Antibody Fv variants against a putative pterin-4-alpha-carbinolamine dehydratase

An arginine on one strand of the target, a putative pterin-4-alpha-carbinolamine dehydratase from Flavobacteriia, meets the starting antibody through salt bridges, hydrogen bonding and packing. All structures and outcomes here are computed rather than measured, with each effect drawn from a comparison of modelled interfaces.

Target: MEKLTEVQIAEKLKALPHWTFADGYLVSTFQFNDFKECFSAMSRIAFECESHGHHPDWSNRYNRLLIKLITHDAKGVTQKDFDLAGSIEECMISKG

Starting Fv: VH: EVQLQQSGPELVKPGASVKVSCKASGYTSTSYIIYWVKQNHGESLEWIAYIDSDFDVSFYNQKFQGKATVTLDKSSSTAFMHLNSLTSEDSAVYYCARDELDGNFWGQGTLVTVSA VL: QAVVTQESALTTSPGETVTLTCRSSTGKIGEETNINWVQEKPDHLFSGLIGVANKRFPGVPARFSGSLTGDKAVLTITGAQTEDEAIYFCALGFGNIVVFGGGTKLTVL

Structure prediction before any mutation:
Amino acid sequence: MEKLTEVQIAEKLKALPHWTFADGYLVSTFQFNDFKECFSAMSRIAFECESHGHHPDWSNRYNRLLIKLITHDAKGVTQKDFDLAGSIEECMISKG
Amino acid sequence: EVQLQQSGPELVKPGASVKVSCKASGYTSTSYIIYWVKQNHGESLEWIAYIDSDFDVSFYNQKFQGKATVTLDKSSSTAFMHLNSLTSEDSAVYYCARDELDGNFWGQGTLVTVSA
Amino acid sequence: QAVVTQESALTTSPGETVTLTCRSSTGKIGEETNINWVQEKPDHLFSGLIGVANKRFPGVPARFSGSLTGDKAVLTITGAQTEDEAIYFCALGFGNIVVFGGGTKLTVL
């Protein structure tokens, strides 16, 4: 899996306006109504991660969720990270 | 009981930079988010950026990427916003807002005037 | 980027119930959407009224309540008072993006 350049990342981020590139990661945060809703979202995301064979570095504090994506074997962001970010976004929309 | 005190008004020339401070006092939470907001001509509000104290990450409105830089000094409970390369379109009142689980508190605003 | 729409102005009388609405151009407002209501009183006095899960912040009068009806966020003032004359903004959070509505000027005559 090839590491993307910052130019390539910037172009691909146009399709993911809720995500940014920072410190070598694709990063987003989400805020939910409470812990139960946050954990429910994390559970749905976990199924997508298993399907992709790719997993985030993430943190949760009560109703807030930080998600950071990187491809460790490539030592950078790859298309795998963008594919997973897209699936995570779809998890959030379909809950609606 | 949280109070936010912003730095005073700035009158500057085009091309200059300003740094706005926002100091929290009172009984504060250690878990909070600082938002920076632009109010154009006393009317509309526009989100500039926020910084999350727990995750130590900041996010920017795409419109202000490269224009604004936000930082947080947790030890002094002071947030900062740096605006560079100012033009007359940057003349506005700028607010900080502190969002805690049990409160949403706003500073008094900082007037920035960019005049040739 | 989403556009957030509010009524530009509303007029009510003391004691009446008034509702303010907030809509997103992208359609639905879901559980992942962080909805906040903020009041601006004269001389640029901003205060948060309603936050996550339509929770009223401490010290905010009980006449203010937030709700989600269909595809819009709603702020209801039950028994409006003359001191409620203000501009009311909704702010919608979508992931790491925040968008303010244009604000509703409420007049209480």

H: and L: mark the binder's heavy and light chains, and target residues have no prefix. Numbering runs sequentially along each chain rather than by an antibody scheme. Each variant is built from, and compared with, the incumbent, the best design so far.

1. Where H:D54S/L:N34D/L:F94I is made, predicted affinity slips, and the starting design stays. In CDR-H2, serine trades the salt bridges of H:Asp54 with Arg61 and Arg64 for hydrogen bonds. L:Asp34 only grazes Gln31, as the asparagine does, and L:Ile94 still rests against His18. The contacts do not settle which substitution is responsible.

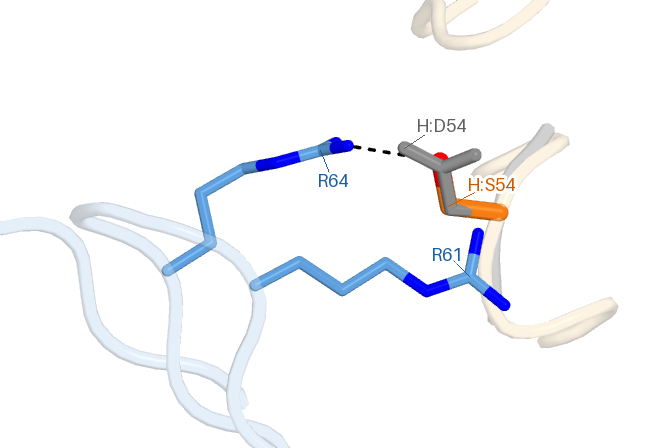
H:D54S is shown with the old side chain gray, the new one orange, and target residues Arg61 and Arg64 blue. Dashes in these pictures mark polar contacts in a single prediction; only those that persist from model to model count as bonds in the text.

2. If the binder takes on H:F55S/H:F59L/L:I97R, its engagement will likely be severely impaired, so the incumbent remains. The variant has no reliable modelled placement. Beforehand, H:Phe55 covers Ser59, Arg61, Arg64, Leu65 and Leu66, H:Phe59 lies on Val27 and Thr29, and L:Ile97 meets His18. Losing so much nonpolar packing is a plausible cause.

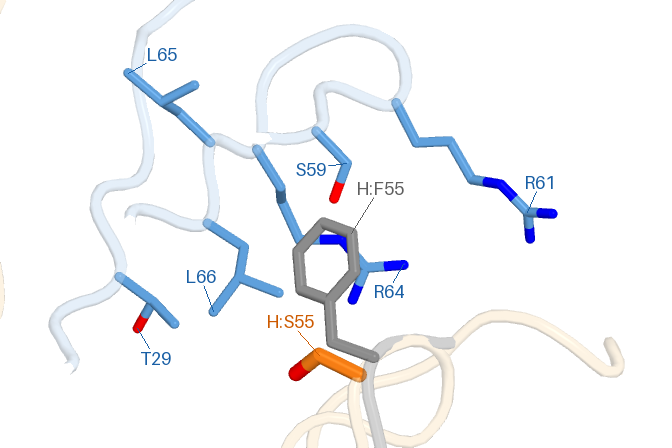
H:F55S is shown with Ser59, Arg61, Arg64 and Leu66.

3. Under H:F59W/L:E32K/L:F94S, computed affinity holds about steady, and nothing is kept. The larger H:Trp59 spreads over Trp19, Thr20, Val27 and Ser28 and hydrogen-bonds to Thr29. Losses may offset this: L:Lys32 brings positive charge near Arg44, L:Ser94 scarcely reaches His18, and H:Val57 leaves Leu66.

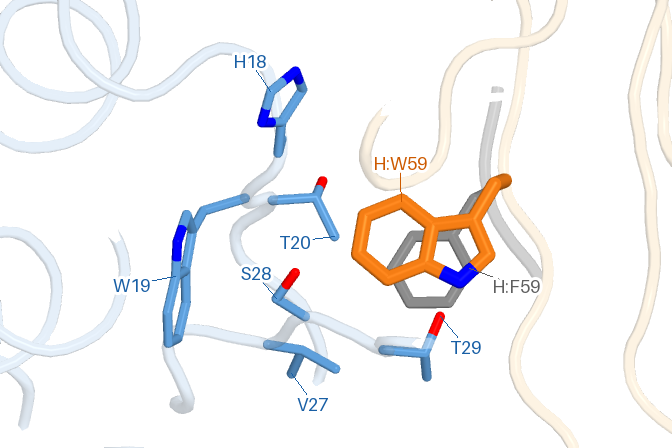
H:F59W is shown with Trp19, Thr20, Val27, Ser28 and Thr29.

4. Carrying H:L101P/L:N34T, the modelled complex appears about as stable as the incumbent, which stays. Proline in CDR-H3 gives up the leucine's contact with Tyr62, while L:Thr34 in CDR-L1 settles against Gln31. Either these changes cancel or neither matters much.

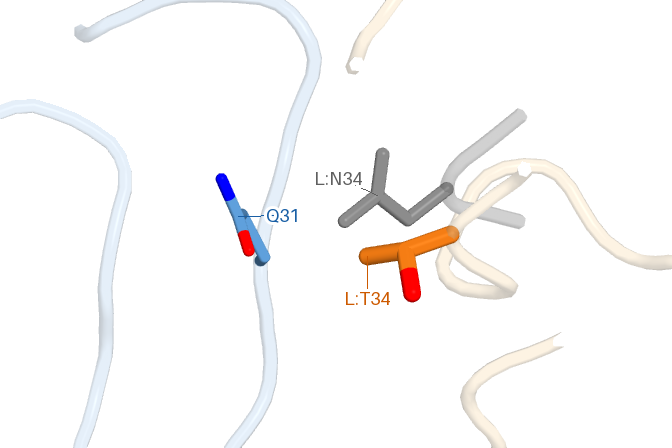
L:N34T is shown with Gln31.

5. The binder is altered by H:Y50K/H:F55L/L:V52R. Its predicted grip loosens, and the variant is dropped. H:Lys50 loses the tyrosine's hydrogen bond to Thr29, and H:Leu55 reaches only Arg61 and Leu66, suggesting that a broad ring covers this strand surface better. In CDR-L2, L:Arg52 moves from Gln31 to bond with the Asn33 backbone, while L:Ala53 loses touch with Asn33.

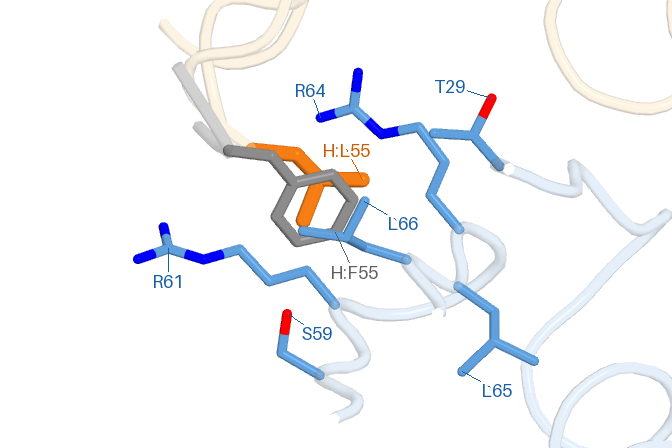
H:F55L is shown with Ser59, Arg61, Arg64 and Leu66.

6. Where L:K28A/L:E31K/L:E32D is made, predicted affinity is roughly preserved, and the incumbent stands. L:Lys31 loses the glutamate's salt bridge to Lys95 and merely brushes Asn33 and Glu37. L:Asp32 keeps the Met92 contact and adds Phe32, perhaps compensating. Neither L:Lys28 nor its replacement engages the target steadily.

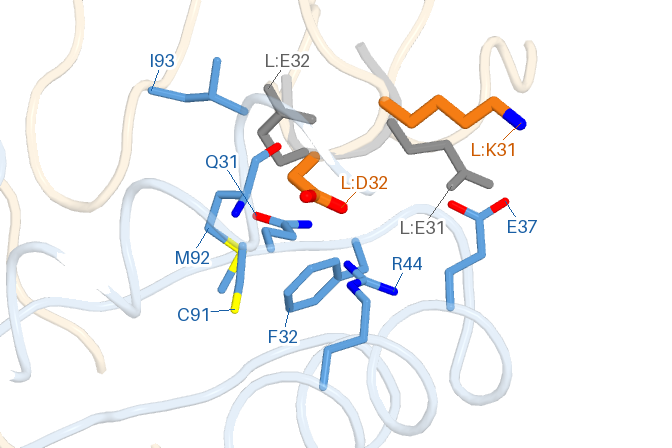
L:E31K/L:E32D is shown with Phe32, Glu37 and Met92.

7. If the binder takes on L:E31R/L:E32Y, its engagement is expected to be greatly enhanced, and this variant becomes the incumbent. L:Arg31 exchanges the Lys95 salt bridge for one with Glu37 on a helix, and touches Gly96. L:Tyr32 lies against Phe32 and Met92, while L:Phe94 gains contact with Phe30 and Met92. An aromatic ring probably suits this nonpolar patch better than a carboxylate, though the two substitutions are not separated.

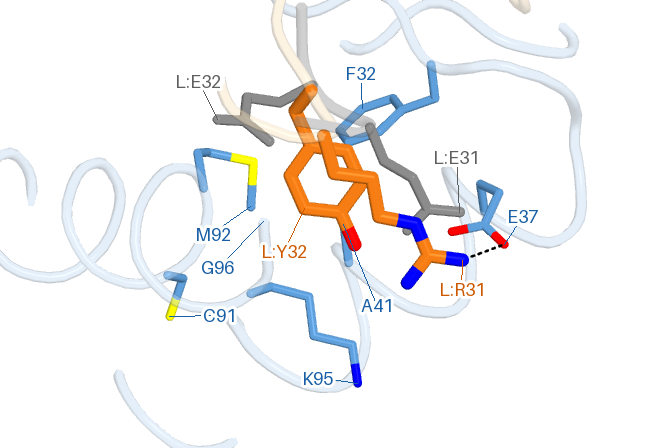
L:E31R/L:E32Y is shown with Phe32, Glu37, Met92, Lys95 and Gly96.

8. Under H:F59Y/L:N34I/L:G95L, predicted affinity goes up, and all three substitutions carry forward. H:Tyr59 keeps a ring on Thr20 and Thr29 and adds hydrogen bonds to Thr29 and the Ser28 backbone. L:Ile34 swaps a hydrogen bond with Gln31 for packing along Gln31, Phe32 and Asn33. In CDR-L3, where glycine only skims the surface, L:Leu95 fits against His18, Phe30, Met92 and Ile93. Both nonpolar burial and the new bonds may contribute.

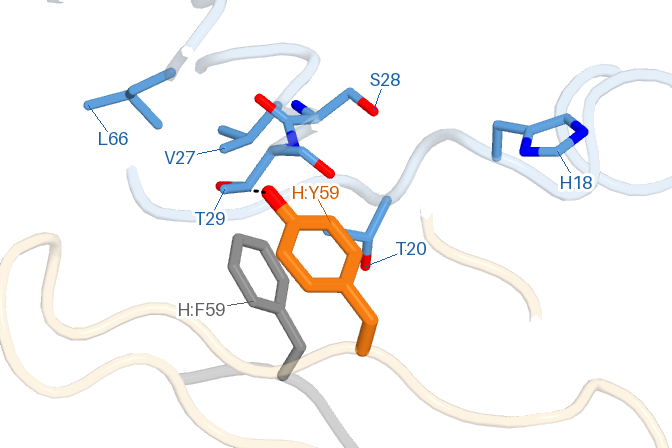
H:F59Y is shown with Thr20, Val27, Ser28 and Thr29.

9. Carrying L:Y32W/L:L95G, the modelled complex appears less stable than the incumbent, which is retained. The binder shifts, and L:Trp32 reaches Phe30 and the Met92 backbone but lacks the tyrosine's hydrogen bonds to Ser40 and Arg44. L:Gly95 bonds to Thr29 through its backbone, with no side chain to replace the leucine's packing. Either loss could explain the decline.

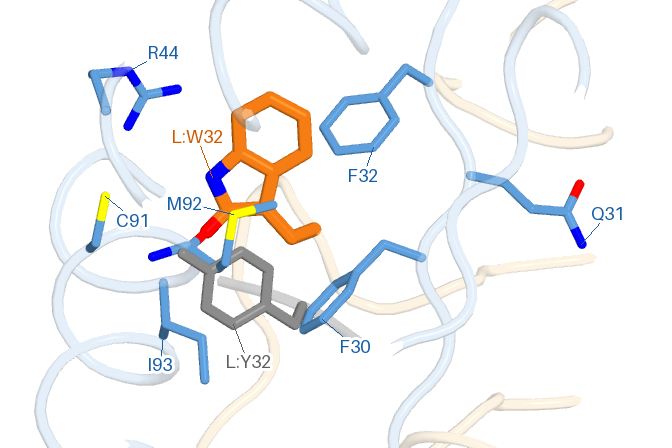
L:Y32W is shown with Phe30, Phe32, Arg44 and Met92, the old binder laid onto the new pose.

10. The binder is altered by H:D54G/H:Y59E. Its computed grip stays much as it was, and neither substitution is adopted. H:Gly54 loses the salt bridges to Arg61 and Arg64 but keeps its backbone bond to Arg61. H:Glu59 still meets Ser28 and the Thr29 backbone. New contacts, H:Ile33 with Arg64 and H:Tyr50 with Thr29, may compensate, so those salt bridges seem dispensable here.

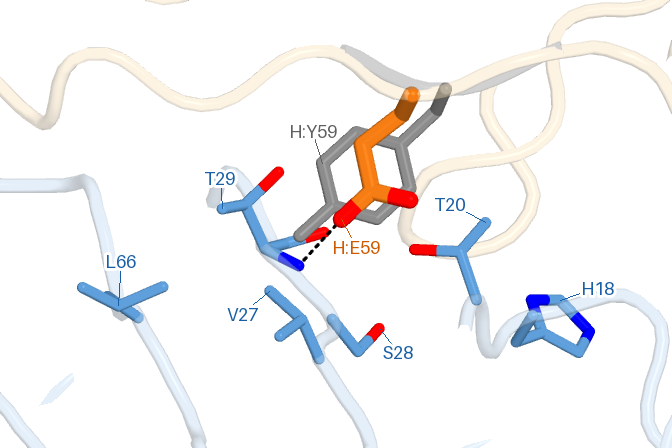
H:Y59E is shown with Thr20, Ser28 and Thr29.

11. Where H:Y50S/H:D54Y/H:F55H is made, predicted affinity falls sharply, and the variant is discarded. H:Ser50 no longer reaches Thr29, and H:Tyr54 leans on Arg61 without salt bridges. The more polar H:His55 meets Ser59 and Leu66 but leaves both arginines. The binder shifts and H:Tyr59 loses its bonds to Thr29, suggesting disruption across CDR-H2.

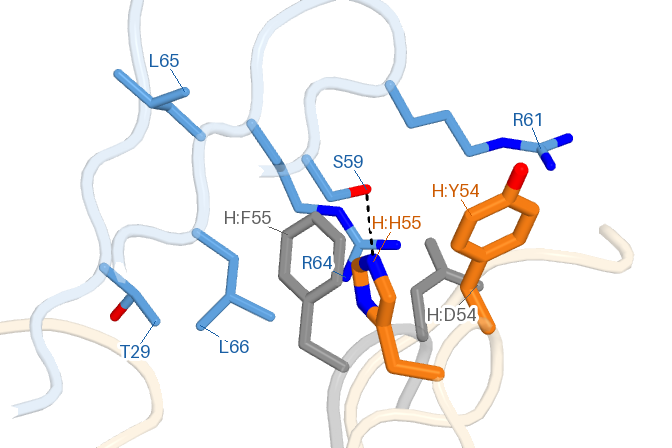
H:D54Y/H:F55H is shown with Ser59, Arg61, Arg64 and Leu66.

12. If the binder takes on H:D52Q/H:Y59I/L:N96G, its engagement is predicted to be impaired, so the incumbent holds. Neutral H:Gln52 loses the salt bridge to Arg64, and H:Ile59 touches Ser28 and Thr29 without hydrogen bonds. L:Gly96 reduces the asparagine's network with His18, Ser28 and Thr29 to backbone bonding with Thr29. The combined polar losses probably account for the result.

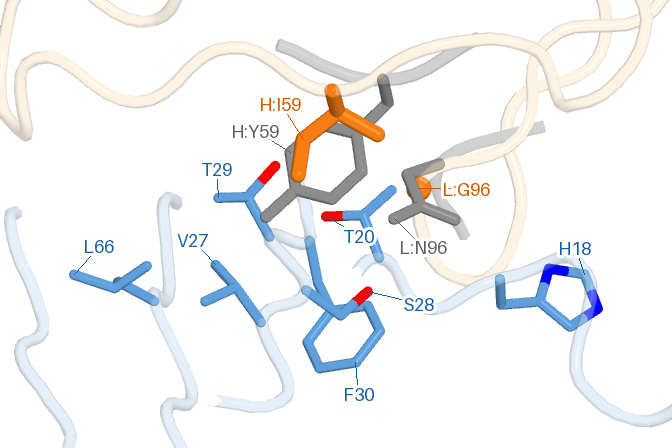
H:Y59I/L:N96G is shown with His18, Thr20, Ser28 and Thr29.

13. Under L:R31K/L:T33F/L:I35T, computed affinity rises, making this the incumbent. L:Lys31 keeps the Glu37 salt bridge despite lying near the like-charged Lys95. Where threonine only grazes Asn33, L:Phe33 bonds to it through the backbone and rests on Gly96. L:Gly30 gains a backbone bond to Gly96, and L:Thr35, like the isoleucine, makes no stable contact. CDR-L1 may be better seated overall, although L:Tyr32 loses its Ser40 bond.

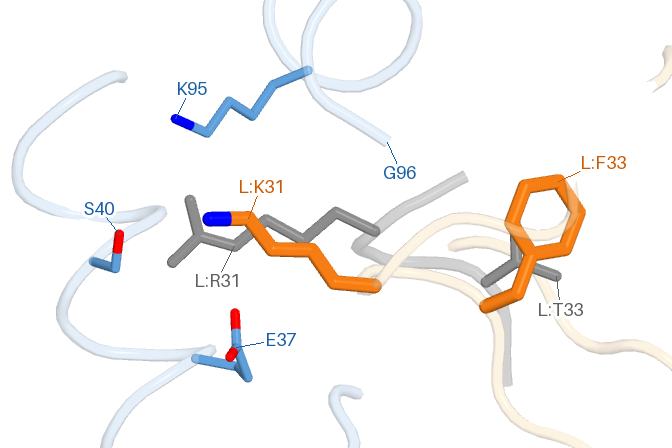
L:R31K/L:T33F is shown with Glu37, Ser40, Lys95 and Gly96.

14. Carrying H:F55P/H:D99L/L:N96S, the complex is predicted to be far less stable than the incumbent, which remains. No dependable pose emerges, so only the old contacts offer clues. Proline removes the ring covering Thr29, Arg61, Arg64 and Leu66 and may distort CDR-H2. Serine may be too short for the bonds of L:Asn96, while H:Asp99 has only a glancing contact with Gln31 to lose.

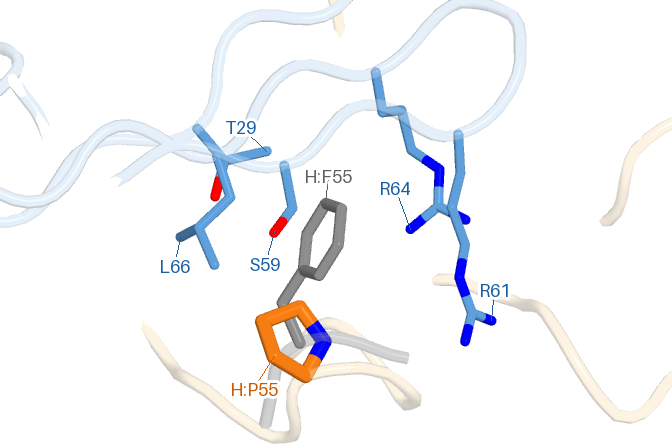
H:F55P is shown with Thr29, Arg61, Arg64 and Leu66, the variant laid onto the earlier design's pose.

15. The binder is altered by H:Y59F/L:F33T/L:L95G. Its predicted grip weakens, and these reversions are not kept. Lacking the hydroxyl, H:Phe59 retains packing but no hydrogen bonds to Thr29. L:Thr33 lets go of Asn33 and Gly96, and L:Gly95 gives up the leucine's packing against His18, Phe30, Phe32 and Met92. Each loss may contribute.

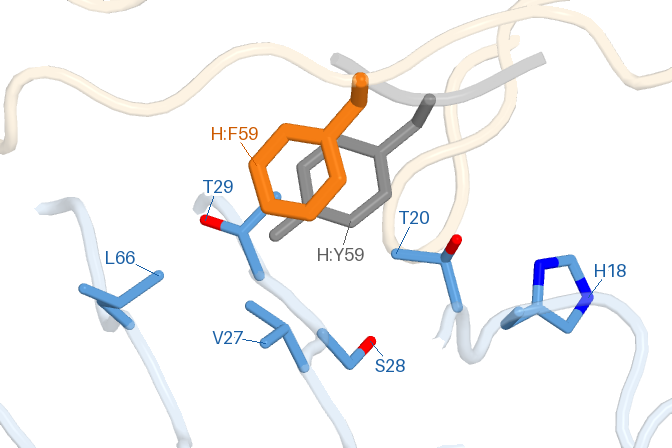
H:Y59F is shown with Thr20, Val27, Ser28 and Thr29.

The best design overall is variant 13, predicted to bind far better than the start. It carries H:F59Y and L:E31K/L:E32Y/L:T33F/L:N34I/L:I35T/L:G95L.

Final Fv: VH: EVQLQQSGPELVKPGASVKVSCKASGYTSTSYIIYWVKQNHGESLEWIAYIDSDFDVSYYNQKFQGKATVTLDKSSSTAFMHLNSLTSEDSAVYYCARDELDGNFWGQGTLVTVSA VL: QAVVTQESALTTSPGETVTLTCRSSTGKIGKYFITNWVQEKPDHLFSGLIGVANKRFPGVPARFSGSLTGDKAVLTITGAQTEDEAIYFCALGFLNIVVFGGGTKLTVL

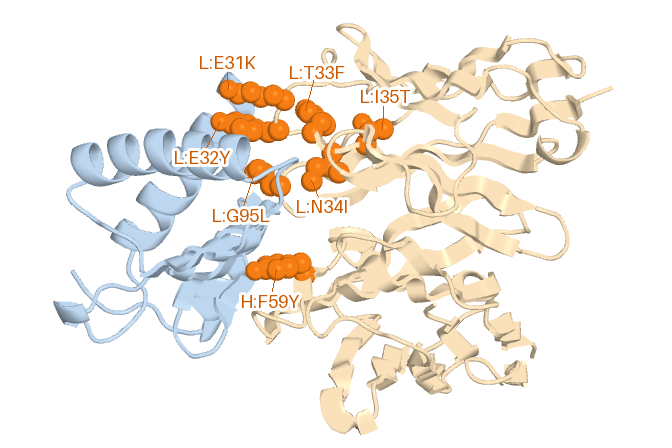
The final complex is shown with the target pale blue, the binder pale orange, and side chains that differ from the start as orange spheres.

The predictions favor a binder that covers the target's strands with CDR-H2 and the patch around Phe30, Phe32 and Met92 with CDR-L1 and CDR-L3. Because substitutions come in groups, preferences at single positions are inferences. On the heavy chain, the favored residues are aromatic H:Phe55 over Arg61, Arg64 and Leu66, acidic H:Asp52 beside Arg64, and a side chain such as H:Tyr59 that both packs and hydrogen-bonds at Thr29. H:Asp54 and H:Leu101 appear replaceable in some combinations.

On the light chain, the predictions favor bulky L:Tyr32, L:Ile34 and L:Leu95 around the nonpolar patch, L:Phe33 at Gly96, and polar L:Asn96 between His18 and Ser28. L:Lys31 or L:Arg31 pairs with Glu37, though only in designs that also carry L:Tyr32. They disfavor replacing H:Phe55, H:Tyr50 or L:Asn96, or returning L:Leu95 to glycine, since every variant that does so is predicted to bind more weakly.